User: Which surface of the target, a DUF58 domain-containing protein from Aquificota, does this minibinder cover?

Target sequence: MDKKRIITIKIRQKVLSFFEGQHRALKFGEEDDLKNIREYTYGDNVKRINWIITAKEKKPYIVEREERKSQNIIVVLLLDQEMLYENKIDKLVEVYSIIGFSALYQKDKLYTYILTDRVETFIKHRNSFSLIDDAVDEILNLELKNKKLNLKELERYLLKHKRSYVILIGDFVYPVDLTKISGKHKIAIIKIRDRTEENPEKFTGYQLKSFDEKRKIPYLIKPMVNTYRKNLKEIDEKLRQFTVLKRIPVKTIYTDEDPFLKLRLMFS

Starting binder: SIQFYLNPPGKSDASGVTRDEIASMQRILYLLAMPYLESPDEDPDAAIERFFARLREINPDPDAPVDLEEWAETV

This is the structural model for those sequences.
Amino acid sequence: MDKKRIITIKIRQKVLSFFEGQHRALKFGEEDDLKNIREYTYGDNVKRINWIITAKEKKPYIVEREERKSQNIIVVLLLDQEMLYENKIDKLVEVYSIIGFSALYQKDKLYTYILTDRVETFIKHRNSFSLIDDAVDEILNLELKNKKLNLKELERYLLKHKRSYVILIGDFVYPVDLTKISGKHKIAIIKIRDRTEENPEKFTGYQLKSFDEKRKIPYLIKPMVNTYRKNLKEIDEKLRQFTVLKRIPVKTIYTDEDPFLKLRLMFS
Amino acid sequence: SIQFYLNPPGKSDASGVTRDEIASMQRILYLLAMPYLESPDEDPDAAIERFFARLREINPDPDAPVDLEEWAETV
Repeated sequence: MDKKRIITIKIRQKVLSFFEGQHRALKFGEEDDLKNIREYTYGDNVKRINWIITAKEKKPYIVEREERKSQNIIVVLLLDQEMLYENKIDKLVEVYSIIGFSALYQKDKLYTYILTDRVETFIKHRNSFSLIDDAVDEILNLELKNKKLNLKELERYLLKHKRSYVILIGDFVYPVDLTKISGKHKIAIIKIRDRTEENPEKFTGYQLKSFDEKRKIPYLIKPMVNTYRKNLKEIDEKLRQFTVLKRIPVKTIYTDEDPFLKLRLMFS
Repeated sequence: SIQFYLNPPGKSDASGVTRDEIASMQRILYLLAMPYLESPDEDPDAAIERFFARLREINPDPDAPVDLEEWAETV
């Protein structure tokens, strides 16, 4: 079994264990309210008994829900060469898998775009968990060396979809203009980052060179590291101002953390 | 586009450079060059070229350490 398959299996198993423990933790769009969990009493509708909770609590529990409408979920994976840094791709795959399995478990329709300077892949909804496996395979097999992101390319594709819930996943170290998309679609943003790319002190003293040796910085000095940090904060502040104005939820997932709780809070 | 790599202290060539080191170099370089973008839609490579043009002005010997005071005045 090659390294890509081993990583895919481990991520899937981890995500499925989250479902077994906290099934229905992620909620997209309109939602059932888990706060309506209560102990069964005589006269309650036995079809409402949740057998997983009942088995855990060893008492019958009722989940009171209104009928949930199926949502259209469009996940857009924003990929460029910079996503190769550290474990960012693996974290992106984990986050995508949690979102995708949750959407399919809740019987939502799931659409996936893989975007670089063009739409590399579009995966239509189907009622099978193999949809997630196929998307993960496409991500892991994509050659990202020299790939650049063109978010404008995505606009014409998304504007053809009926009003949907669009989840953008990437590192967002670039200017974004989501004005047209946000006018039609409900948007959520998930930033995938490594802590060392936000606090890059470990690179002080490193030499930076082009492979042709024509361009170099003989070693990175601390003021250059400080300039890097300042400019990243400026990009983040511009995104924050836009997303606050447009009421777009934003969360950062670091490569060293378990994303499940943050995703549950974001989509609750 | 031009590929860059980082050498740790004491290493002098591209030997053993990984994809992660390449991605790290591109990120550092982009953010150092970001003030030289002339529009949001511009290819970042153009900003990188302007950054190196400015760096050569303040540090004409590419093997010499960058002067801290000149860097502070540039950025």

Reply: It pairs with the target strand around Gln207 and Lys209, and lays a helix across a surface running from Glu82 and Tyr85 to Tyr228 and Ile235. Every structure and effect described here is computed, and nothing rests on measured binding.

User: What does the binder mutant p.Arg27Asn + p.Phe51Val do?

Reply: It is strongly disfavored by the calculation, and no reliable complex emerges. Arg27 originally forms salt bridges with target Glu82 and Asp171, while Phe51 rests against target Ile217. Either loss could matter. The start remains the template, the best design so far.

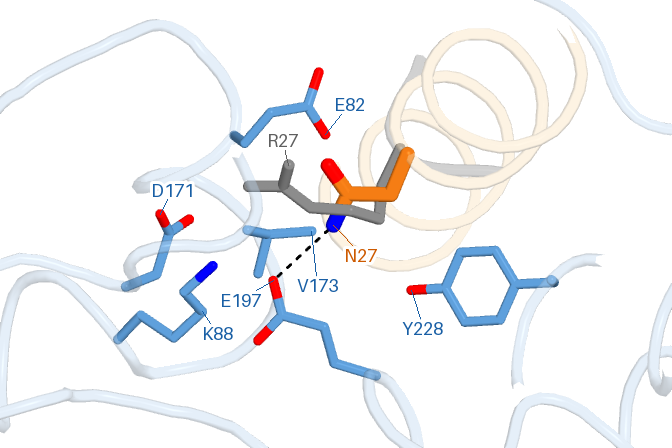
Binder p.Arg27Asn, with the old side chain gray, the new one orange, and target residues including Glu82 and Asp171 blue. Throughout, dashed lines are the polar contacts of just the one model drawn; the discussion ignores those that don't recur across predictions.

User: And p.Met34Arg + p.Glu49Asp?

Reply: Predicted affinity decreases sharply, leaving the binder's placement uncertain. Arginine may suit Met34's spot against target Asn231 and Ile235 poorly, and aspartate may be too short to keep Glu49's salt bridge with target Arg215.

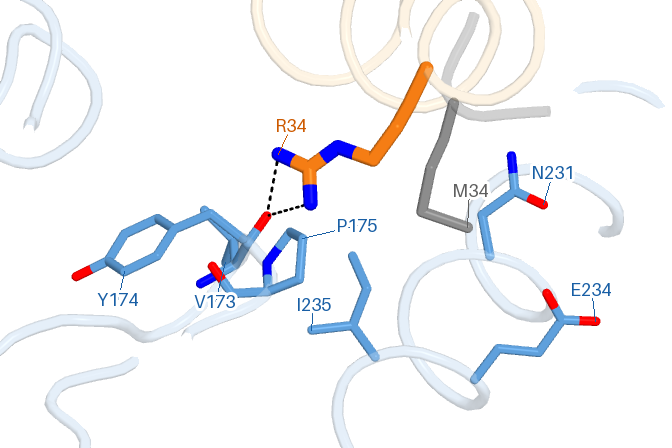
Binder p.Met34Arg beside target Asn231 and Ile235.

User: What about p.Met25Gly + p.Leu29Ile?

Reply: This mutant is computed to be strongly favorable and becomes the template. Ile29 settles against target Leu208, whereas Leu29 has no lasting contact. Met25 only grazes target Leu208 and Lys209, and glycine still grazes Leu208. Better hydrophobic packing is plausible, but neither mutation is tested alone.

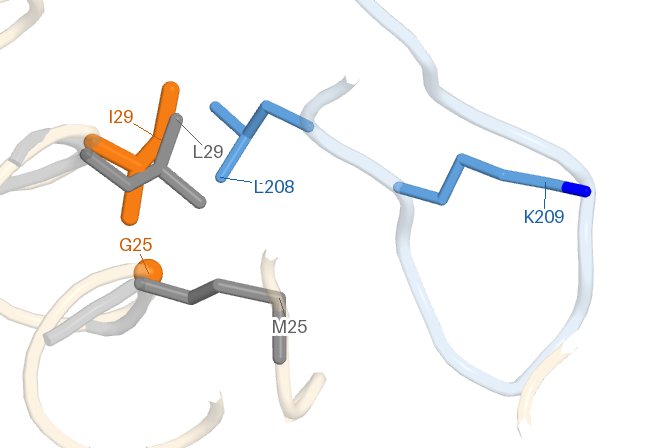
Binder p.Met25Gly + p.Leu29Ile near target Leu208 and Lys209.

User: How does p.Ser24Met + p.Leu68Glu fare?

Reply: Predicted affinity increases, and both mutations join the template. Ser24 touches only target Phe203, while methionine also reaches Tyr85 and Tyr228. Binder position 68 keeps target Pro223 but loses Ile221. A flexible, nonpolar chain filling the aromatic pocket may explain the gain, though the glutamate could contribute.

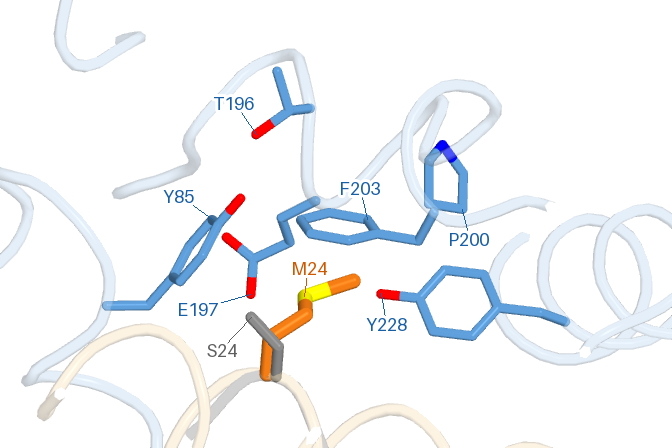
Binder p.Ser24Met among target Tyr85, Phe203 and Tyr228.

User: And p.Phe4Leu + p.Ala14Leu?

Reply: Predicted affinity is essentially unchanged, so the template stays. Leu4 keeps phenylalanine's contacts with target Leu208, Lys209 and Ser210, missing only Arg215, which suggests a smaller hydrophobe suffices. Leu14 gives up alanine's contact with target Phe211.

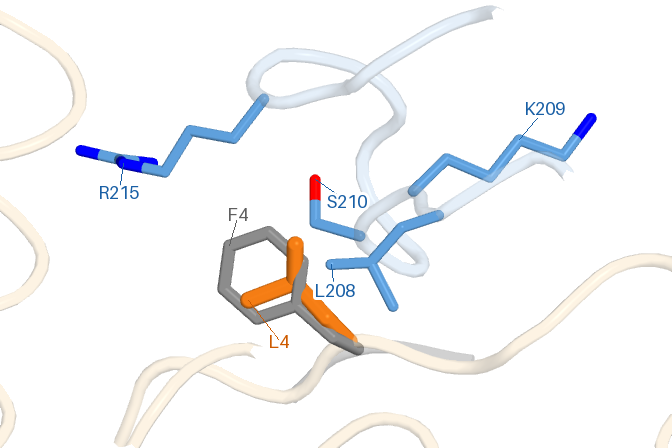
Binder p.Phe4Leu with target Leu208, Ser210 and Arg215.

User: What happens with p.Gln3Ile + p.Gly25Ala?

Reply: The pair is computed to be neutral. Ile3 loses glutamine's hydrogen bonds to target Gln81 and Asn146 but retains the backbone bond to Phe211. Ala25 meets target Leu208 more fully than glycine does, without a net benefit.

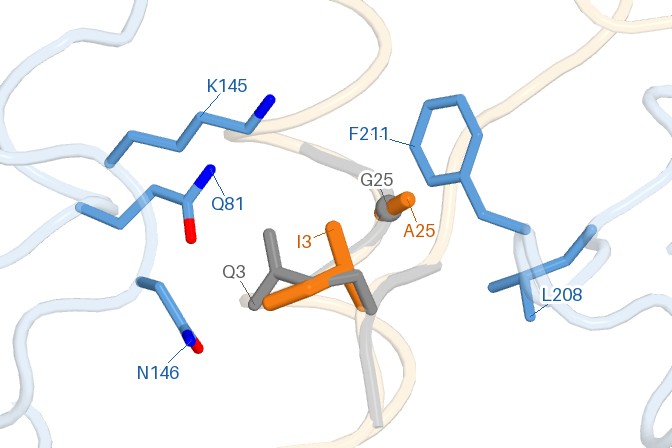
Binder p.Gln3Ile + p.Gly25Ala near target Asn146, Leu208 and Phe211.

User: What about p.Met24Ile + p.Trp71Met?

Reply: The calculation disfavors it. Ile24 keeps target Tyr85 and Phe203 but loses Tyr228. Met71 still touches target Ile221 and Met224, yet lacks tryptophan's packing and hydrogen bonds with Pro223 and Thr227. Reduced coverage at either site could be responsible.

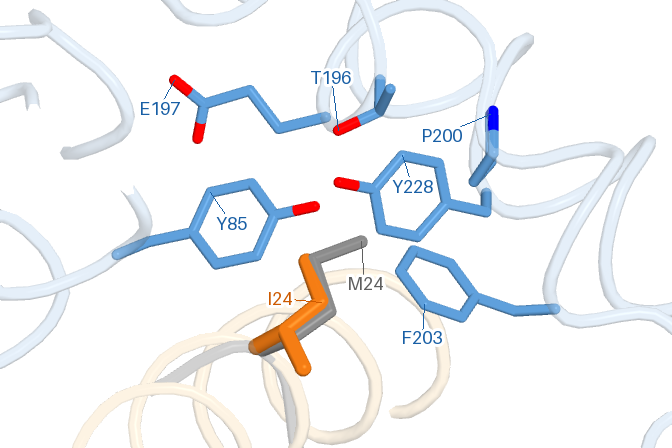
Binder p.Met24Ile among target Tyr85, Phe203 and Tyr228.

User: And p.Asn7Leu + p.Pro9His?

Reply: Predicted affinity stays about level. Leu7 exchanges asparagine's side-chain hydrogen bond with target Gln207 for packing, and the backbone pairing survives. His9 only brushes target Tyr206, which proline lies against.

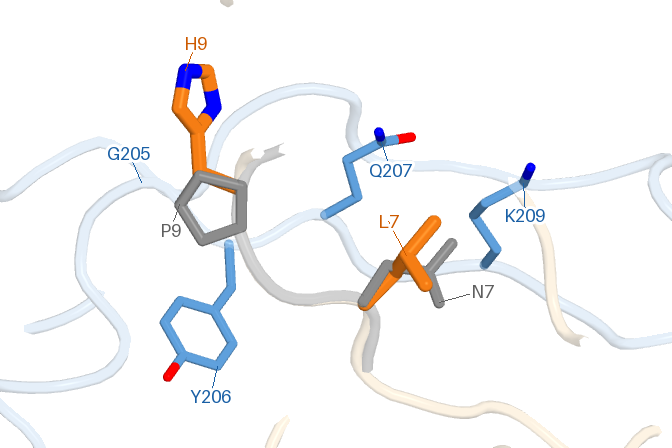
Binder p.Asn7Leu + p.Pro9His along target Tyr206 and Gln207.

User: How does p.Met24Trp + p.Phe52Glu compare?

Reply: It is computed to be unfavorable. Trp24 keeps methionine's aromatic partners and adds target Thr196, Glu197 and Pro200. Glu52 forms a salt bridge with target Arg215 and still touches Ile217, but loses phenylalanine's packing against Arg215 and Lys216. Tryptophan may crowd its pocket, or the lost ring may outweigh the additions.

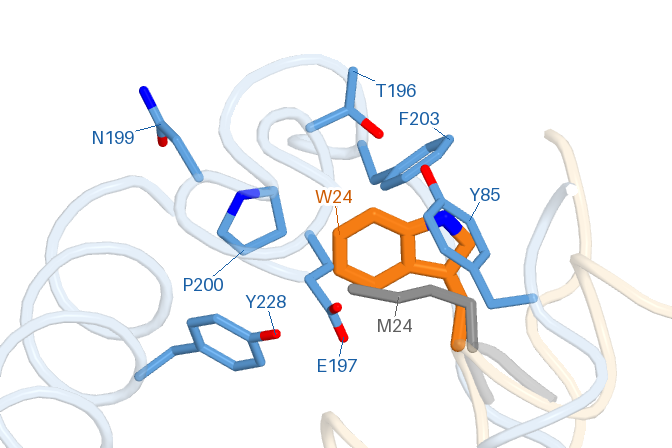
Binder p.Met24Trp with target Tyr85, Pro200 and Phe203.

User: And p.Phe4Arg + p.Leu32Ser?

Reply: Predicted affinity decreases greatly. Arg4 loses phenylalanine's contacts with target Leu208 and Arg215 and brings positive charge beside Lys209. Leu32 sits against target Met224 and Thr227, whereas serine merely skims Met224 and Asn231. Both mutations remove nonpolar packing, a likely cause.

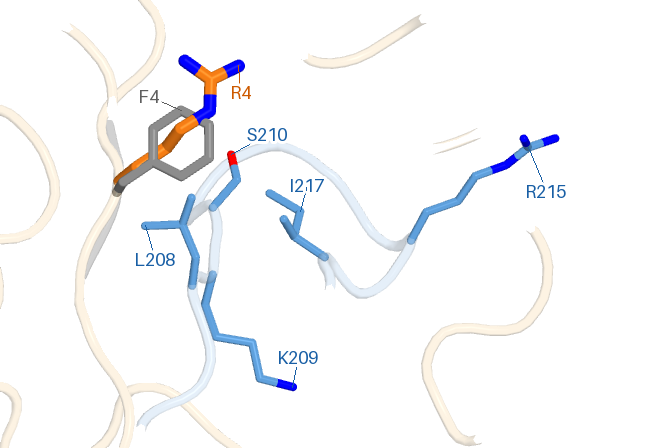
Binder p.Phe4Arg beside target Leu208, Lys209 and Arg215.

User: What does p.Arg27Asp + p.Tyr30Arg do?

Reply: The calculation finds little difference. Asp27 loses the template's salt bridges to target Asp171 and Glu197 and puts negative charge near Glu82 and Glu197. Arg30, replacing a tyrosine against target Val173, hydrogen-bonds to that residue's backbone and forms a salt bridge with Glu82. The new arginine may compensate for the old one.

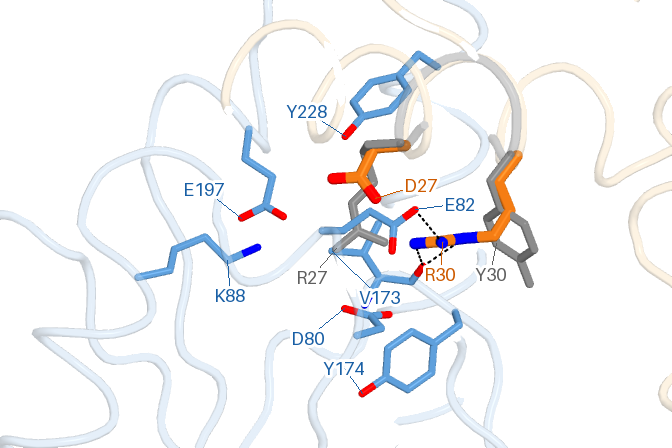
Binder p.Arg27Asp + p.Tyr30Arg near target Glu82, Val173 and Glu197.

User: And p.Val17Asp + p.Arg27Val?

Reply: This mutant is disfavored by the calculation. Asp17 loses valine's contact with target Phe211. Val27 still touches target Glu82 and Tyr228 but cannot form salt bridges, and here no other arginine is introduced. Either mutation may carry the cost.

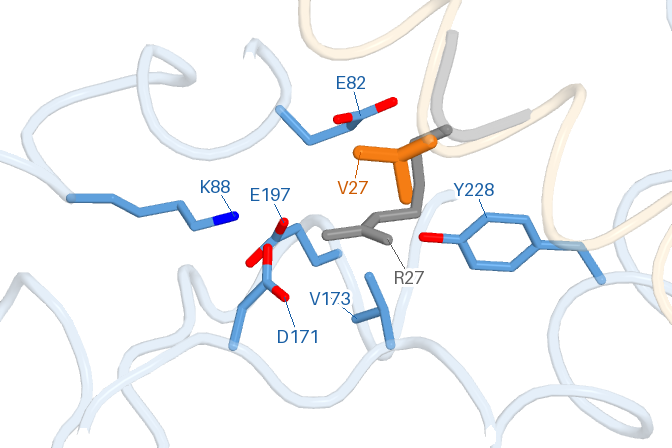
Binder p.Arg27Val with target Glu82, Asp171 and Glu197.

User: What about p.Gln3His + p.Pro44Gln?

Reply: Predicted affinity hardly moves. His3 preserves glutamine's hydrogen bonds to target Asn146 and the Phe211 backbone, though not Gln81. Gln44 hydrogen-bonds to target Lys148, which proline scarcely reaches, but binder Asp43 and Asp45 lose their salt bridges to that lysine, perhaps an even trade.

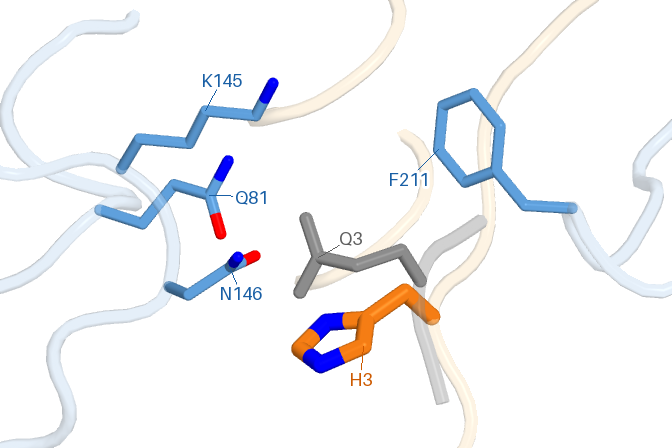
Binder p.Gln3His near target Gln81, Asn146 and Phe211.

User: And p.Asn7Ile + p.Gly25Ala?

Reply: The computed effect is neutral. Ile7 loses asparagine's side-chain hydrogen bond but keeps the backbone pairing with target Gln207, and lies against Gln207 and Lys209. Ala25 again adds contact with target Leu208. The extra packing brings no evident advantage.

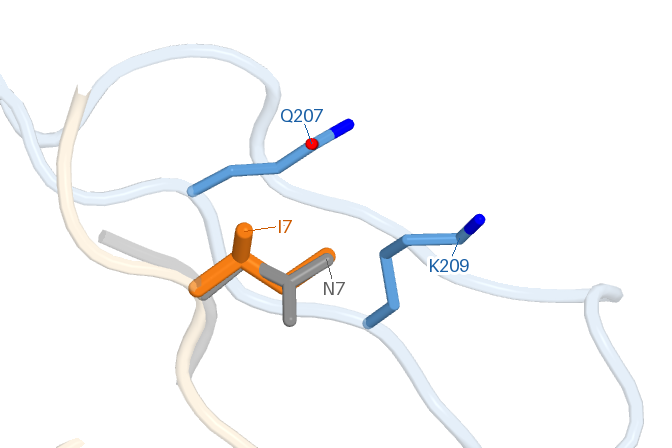
Binder p.Asn7Ile beside target Gln207 and Lys209.

User: Which design ranks highest overall?

Reply: The template carrying p.Ser24Met + p.Met25Gly + p.Leu29Ile + p.Leu68Glu does. The calculation strongly favors it over the start and models its interface with confidence.

Final binder: SIQFYLNPPGKSDASGVTRDEIAMGQRIIYLLAMPYLESPDEDPDAAIERFFARLREINPDPDAPVDEEEWAETV

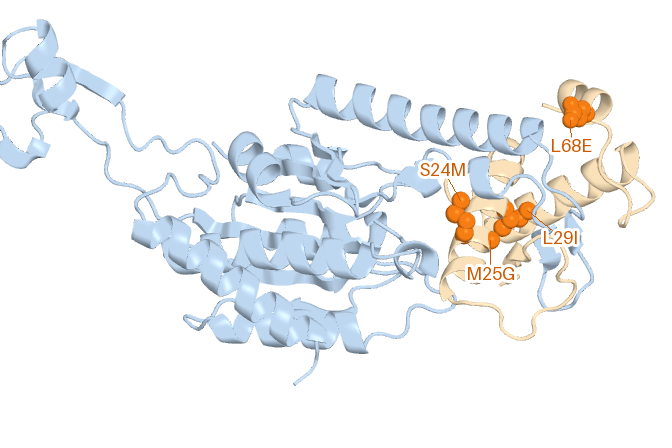
The final complex, with the target pale blue, the binder pale orange, and side chains differing from the start as orange spheres.

User: What does this target want from a binder?

Reply: Because the mutations come in pairs, preferences at single positions are inferences. The predictions favor a binder strand paired with target Gln207 and Lys209, carrying phenylalanine or leucine at position 4. Binder positions 3 and 7 tolerate different side chains, probably because their backbone bonds persist.

On the binder's first helix, the predictions favor Met24 in the aromatic pocket, glycine or alanine at 25, and Ile29 against target Leu208. An arginine at binder position 27, or possibly 30, suits the acidic patch around target Glu82. Binder Leu32, Met34, Phe51, Phe52 and Trp71 supply the surrounding nonpolar contacts.

The predictions argue against shrinking those hydrophobes or making them polar, placing arginine at position 4, or removing Arg27 without a replacement charge nearby. Isoleucine and tryptophan at position 24 also warrant caution, since both appear only in disfavored mutants.